A phenylalanine at the tip of a proline-containing tail marked one edge of the site on the target, a SnoaL-like domain-containing protein from Micromonospora. All structures were modelled, and all effects on binding were predicted from those models rather than measured.

The target sequence was: MVDRDGAEAASTEQQRNVEVVRRYLRTFVTKDLAELAEVVAEDVEVYGSGTAVRGRRYPEAAVSSPGLTVLDQQILEIFAAEDRVVVSMAQTYRRDATGATTVQSACKMYRLAGGRIVQFWGEQDTYGLLRGLGLLPDEPIAF

The starting design, an 85-residue minibinder, was: SKDDDAFIGATRVGLDPVHELYRLTMRYKNKGIKAPKLKEFIEEEMNEWLGEFKKAYNATKSPRVKKFLSDLSEEFNRHLEELNQ

Here is the predicted structure of the unmutated complex.
Amino acid sequence: MVDRDGAEAASTEQQRNVEVVRRYLRTFVTKDLAELAEVVAEDVEVYGSGTAVRGRRYPEAAVSSPGLTVLDQQILEIFAAEDRVVVSMAQTYRRDATGATTVQSACKMYRLAGGRIVQFWGEQDTYGLLRGLGLLPDEPIAF
Amino acid sequence: SKDDDAFIGATRVGLDPVHELYRLTMRYKNKGIKAPKLKEFIEEEMNEWLGEFKKAYNATKSPRVKKFLSDLSEEFNRHLEELNQ
């Protein structure tokens, strides 16, 4: 059962899956790649932007990307359903060149097996990130 | 090789945001909307990556990886030129 105060009214396995995802998310702040390797399968499937890639090296690269540093992640919603965990979060980024910071929303879904993330999918508000860093002109743009 | 594929794949993933930023910046330019802070940001990102490409180029013995990095460097230099036209 899910309620307003949490997404944790789930089986014991589902509760462990939520904790695995929390551990994974912390690595974006800590940059702890050894911890990432404990919670993400070596052959993880990563989906986003209409493509899928395989391999733990891809989330490792995302944790280590230059130019923008993740300072904090605030989990707004987290819950399990079957073998999946869904997260709505706000991430605080610093633009390393200027020290500017902003908060970006994201929604992510993870599938777990054997206590490790085996698949994940994510969407995040890239336009909001650029606006929050003051990088966009005031004029709106149509695509 | 598998090592070459892993390097190329990880590099492509790391570049996805840079390509999207470049395309967005060019959309502003093509509409005649000045976006000097966005242009500065993408130029900084591209120059950082050009430095990484050069370091990786000099470190690898793989002709395939050297070709990949050379092609990327040429592409990024063309993008920097387009941003300033």

Each mutant was made from the current lead and compared with it. All mutations were in the binder.

## L38F

L38F enlarged a leucine in helix 2, whose contacts were unknown because the starting design could not be placed reliably on the target. Predicted affinity fell. The mutant's placement was also uncertain, leaving no structural explanation.

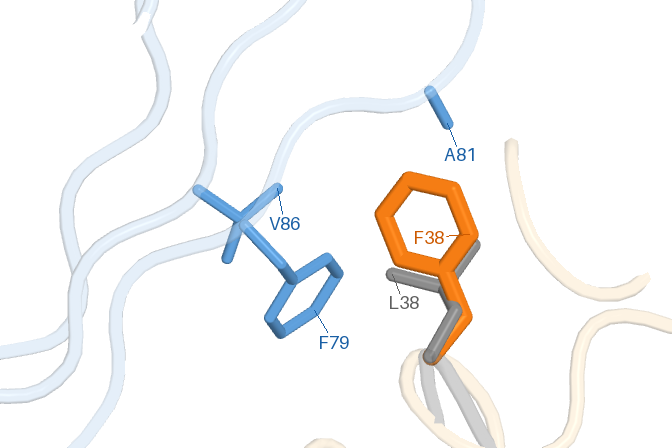
L38F near target F79, A81 and V86, with the old binder laid onto the new pose (old side chain gray, new orange, target residues blue). Only one of the repeated predictions is pictured each time, with dashes for its possible hydrogen bonds; the text follows the consensus of the predictions, so the two can differ.

## F41Y+E44L

F41Y+E44L added a hydroxyl and removed a charge at two helix 2 positions with no established partners. The mutant was predicted to bind worse. It had no dependable pose, and the two effects could not be separated.

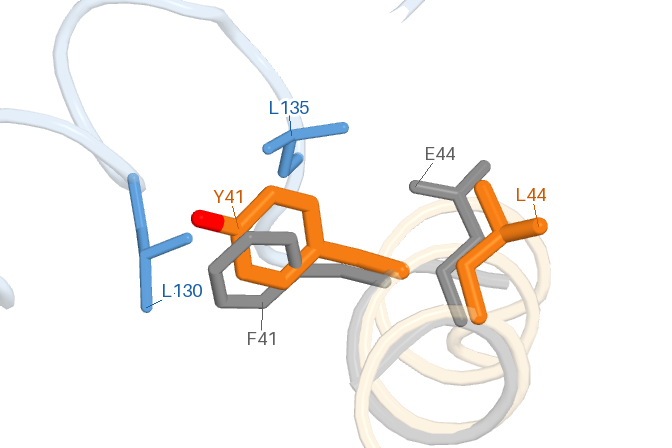
F41Y+E44L near target L130 and L135, with the old binder overlaid on the new pose.

## R27Y+F41G

R27Y+F41G replaced an arginine in helix 1 and removed the ring at position 41, both with undefined contacts. Computed binding went down. Glycine can destabilize a helix, but no trustworthy pose supported that explanation.

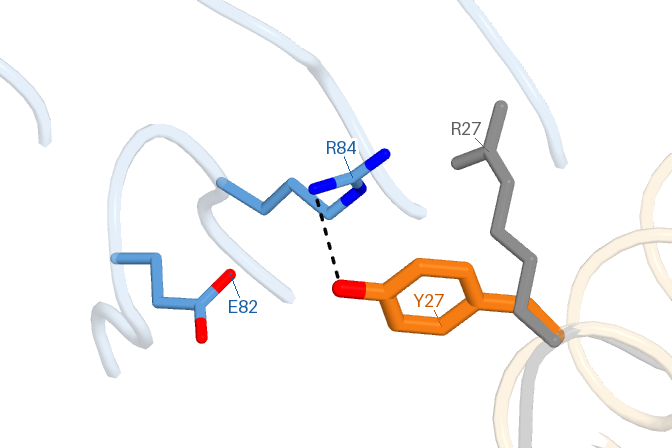
R27Y near target E82 and R84, with the old binder overlaid on the new pose.

## A10Y+E44Y

A10Y+E44Y put tyrosines into helices 1 and 2, again where the original partners were unknown. The pair was expected to hurt. The binding mode stayed unresolved, and the starting design remained the current lead.

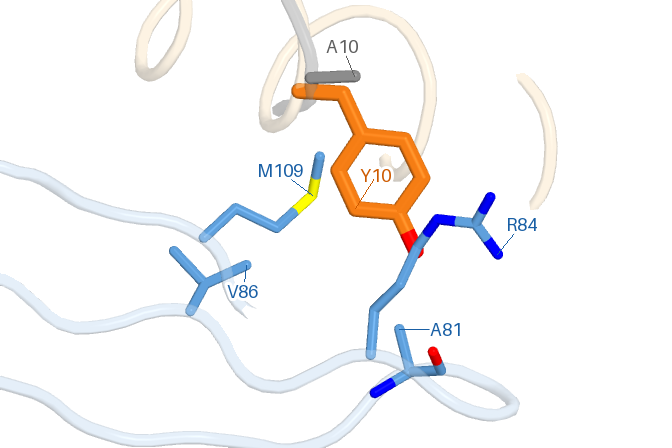
A10Y near target A81, R84, V86 and M109, with the old binder overlaid on the new pose.

## L21I

L21I exchanged a helix 1 leucine, with no assignable contacts, for its isomer. Predicted affinity rose sharply, and the mutant became the current lead. The binder now adopted a defined pose, with I21 against target T126 and L130. Isoleucine branches nearer the backbone than leucine, so the gain probably reflected shape more than hydrophobicity.

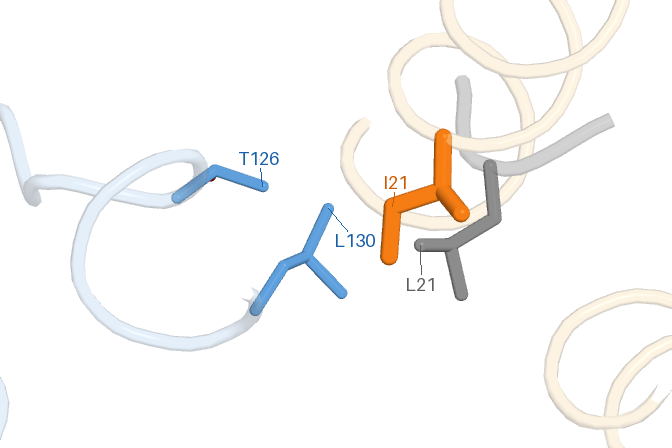
L21I with target T126 and L130.

## F41P

F41P replaced a helix 2 ring that rested on target R95, L130 and L135. Computed binding went down steeply. The mutant could no longer be placed with confidence, plausibly because proline both removed a broad nonpolar surface and disrupted the helix's backbone hydrogen bonding.

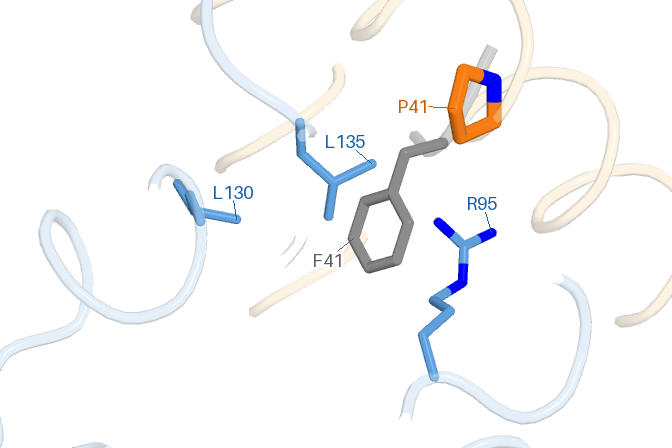
F41P with target R95, L130 and L135.

## K31L

K31L changed a helix 1 lysine lying against target I141. Predicted affinity was essentially unchanged, and the mutation was not kept. Leucine only grazed I141, while binder D16 gained a hydrogen bond to the backbone of target S49. These small changes may have offset each other.

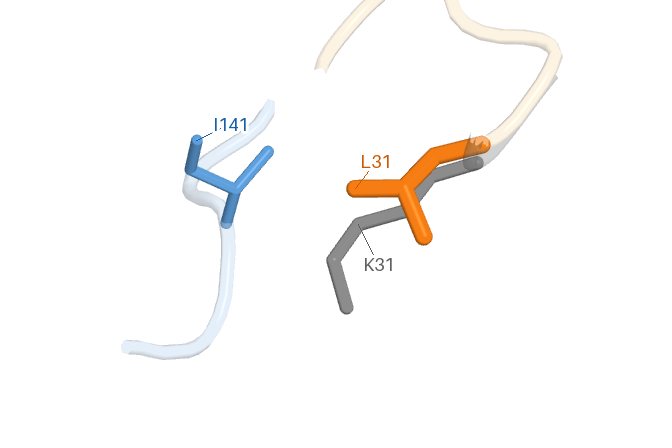
K31L with target I141.

## A6S+D16I

A6S+D16I altered two helix 1 residues: A6 brushed target V53, R54 and R57, while D16 lay against target S49 and hydrogen-bonded to it. The mutant was predicted to bind far worse. No reliable pose remained. Isoleucine cannot make aspartate's side-chain hydrogen bond, a possible cause, although neither mutation was tested alone.

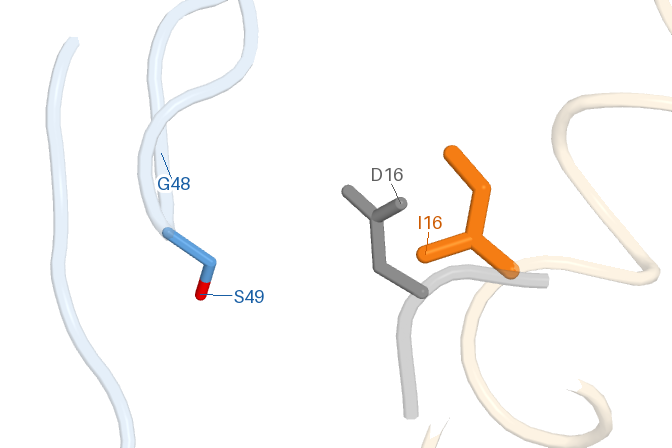
D16I with target G48 and S49.

## V13M+E45L

In V13M+E45L, the original helix 1 valine contacted target V53 and Y58, and the helix 2 glutamate just reached target P66 and G67. Computed binding went up greatly, and both mutations joined L21I in the current lead.

M13 kept valine's partners and extended to target V46, Y47, T51 and A52, whereas L45 remained marginal. Binder F41, E44 and E48 also gained contacts with target L133, A97 and G67, respectively. A long, flexible methionine settling across the target's strands seemed the likelier contributor, but no mutant isolated it.

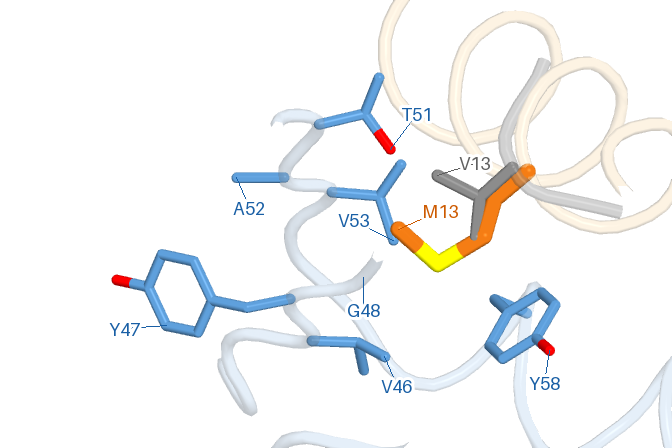
V13M with target V46, Y47, G48, T51, A52, V53 and Y58.

## G9I+I21V

G9I+I21V enlarged a helix 1 glycine that skimmed target V53 and shortened the isoleucine on target T126 and L130. Predicted affinity fell sharply. I9 settled against V53, but V21 held only L130, and binder M13 lost target Y47. Valine may have been too short, or the bulk at position 9 may have shifted the helix.

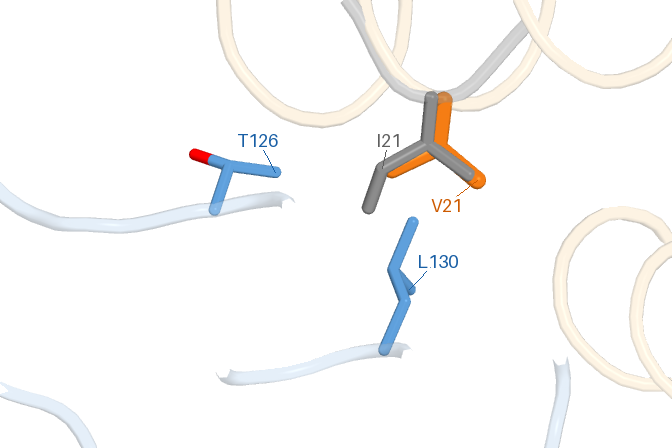
I21V with target T126 and L130.

## A6E+G14V

A6E+G14V changed two helix 1 residues with only glancing contacts, A6 with target R54 and R57 and G14 with target Y58. Computed binding held about level, and neither was retained. E6 leaned on R54, and V14 on target Y58 and A61, while binder E48 lost target G67. The added packing brought no evident benefit.

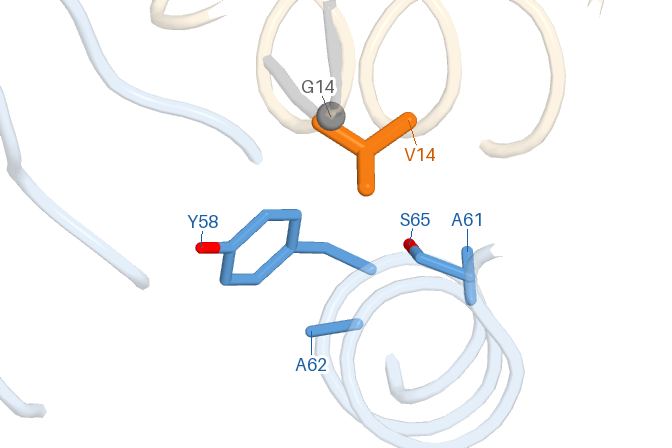
G14V with target Y58, A61, A62 and S65.

## W49V

W49V shrank a helix 2 tryptophan that lay against target P66. The mutation was expected to hurt. Valine still reached P66, but binder F41, E44 and E48 lost target L133, A97 and G67, respectively, while other contacts formed. Aromatic rings pack well against proline, and valine may have been a poor substitute for that broad face.

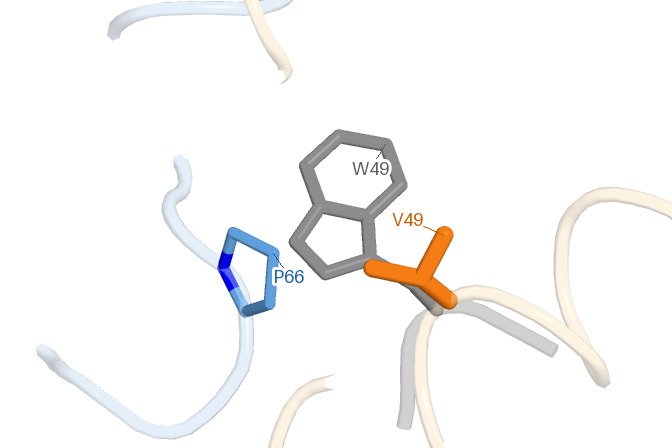
W49V with target P66.

## M13I+K37W

M13I+K37W replaced the methionine spanning the target's strands and Y58, along with a helix 2 lysine on target L135. The mutant was predicted to bind much worse. Its placement became uncertain. Isoleucine, branched like the earlier valine, may have lacked methionine's reach, or tryptophan may have crowded the target's tail.

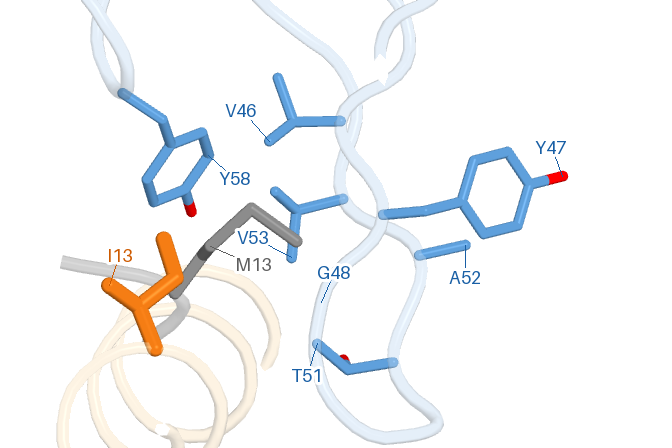
M13I with target V46, Y47, G48, T51, A52, V53 and Y58.

## A6S+E48G

A6S+E48G changed the alanine at the fringe of target R54 and R57 and a helix 2 glutamate on target P66 and G67. Predicted affinity barely moved, and the current lead stood. S6 hydrogen-bonded to the R54 backbone, while binder G48 scarcely met P66. Tolerance of serine here pointed to D16I as the likelier problem in A6S+D16I.

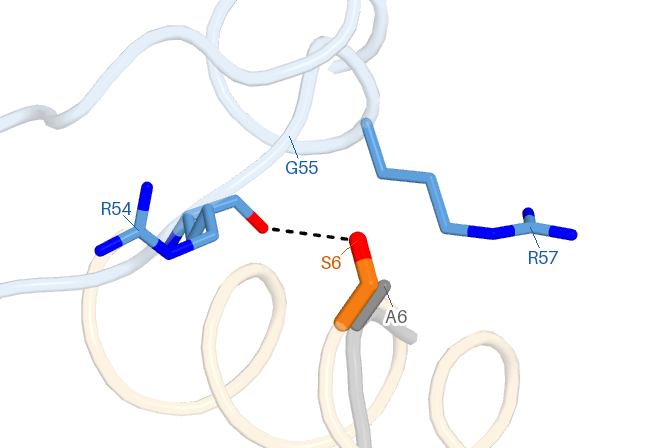
A6S with target R54, G55 and R57.

## I21D

I21D placed a carboxylate where isoleucine met target T126 and L130. Computed binding went down steeply. D21 retained only L130, binder E20 no longer packed against T126, and binder F41 lost target L68 and L133. Burying a charge beside leucine was probably costly and appeared to loosen neighbouring contacts.

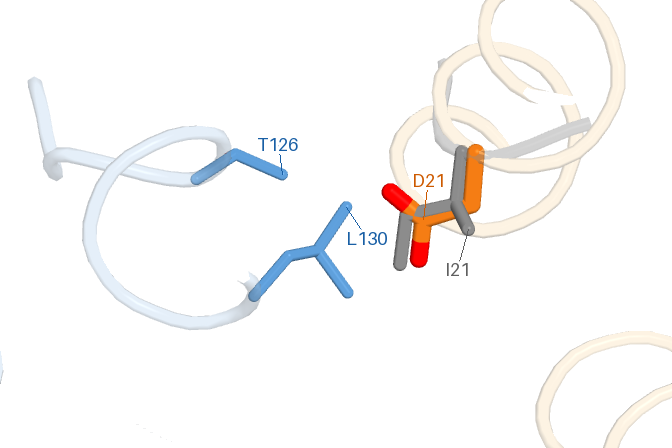
I21D with target T126 and L130.

## G14V

G14V alone added a side chain where glycine lightly touched target Y58. The mutant was predicted to bind about as well as the current lead and was set aside. Valine reached target Y58, A61 and A62, but binder M13 lost target Y47 and binder E48 lost target G67, suggesting a trade of contacts.

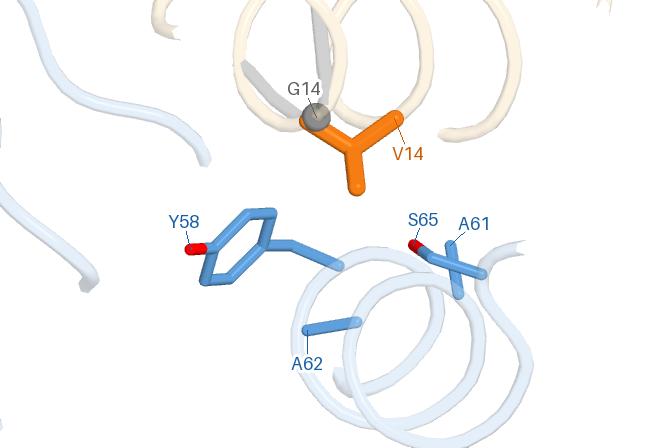
G14V with target Y58, A61, A62 and S65.

## A6E

A6E alone introduced an acid where alanine grazed target R54 and R57. Computed binding stayed much the same, and the mutation was not adopted. Glutamate lay against R54 without forming a salt bridge, consistent with a permissive edge position.

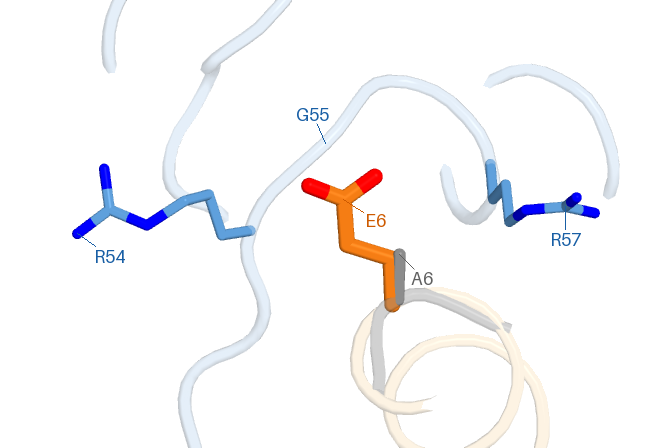
A6E with target R54, G55 and R57.

## I33E+E44D

I33E+E44D altered a loop isoleucine on target P137 and E139, and a helix 2 glutamate that formed a salt bridge with target R95 and touched target A97. Predicted affinity fell greatly. D44 kept the bridge but lost A97, and E33 made no lasting contact. Lost nonpolar packing and repulsion from E139 were plausible causes, although the shorter acid at position 44 could have contributed.

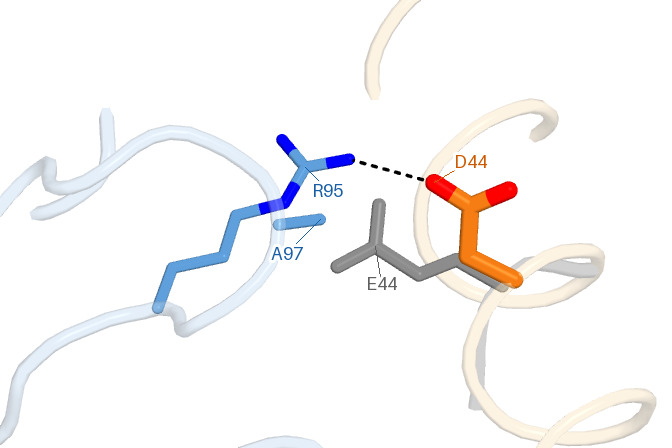
E44D with target R95 and A97.

## The resulting design

The best design overall carried V13M+L21I+E45L and was predicted to bind far better than the start, with a confidently modelled interface.

Its sequence was: SKDDDAFIGATRMGLDPVHEIYRLTMRYKNKGIKAPKLKEFIEELMNEWLGEFKKAYNATKSPRVKKFLSDLSEEFNRHLEELNQ

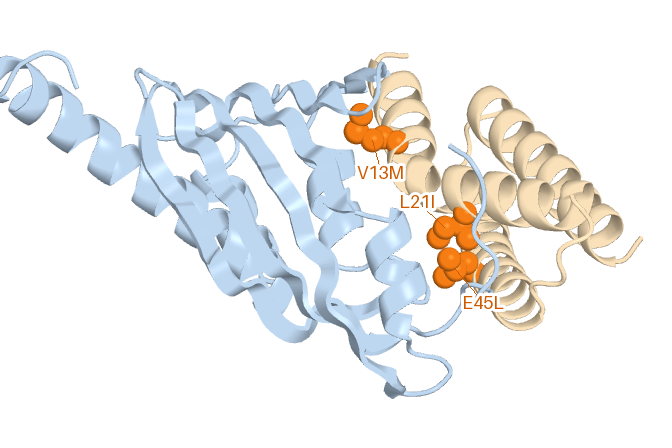
The whole final complex, with the target pale blue, the binder pale orange and side chains differing from the start as orange spheres.

The predictions favored a largely nonpolar interface with closely fitted side chains. The clearest preference was for isoleucine at binder position 21, against target T126 and L130, over leucine or aspartate. Methionine at position 13, spread across the target's strands and Y58, was favored together with leucine at 45. On helix 2, aromatic rings were preferred at 41, among target L68, R95, L130, L133 and L135, and at 49, against target P66.

Around this core, binder Y28, I33 and L38 held the target's tail, E20 hydrogen-bonded to target T126, and E44 paired with target R95. Binder positions 6, 14 and 31 tolerated the substitutions tried without predicted gain, even where contacts were added. The predictions argued against an acid at 21, proline at 41 and a small side chain at 49. Less certainly, because the mutations came in pairs, they also disfavored shorter branched residues at 13 or 21, loss of the aspartate at 16, and an acid at 33 facing the target's tail.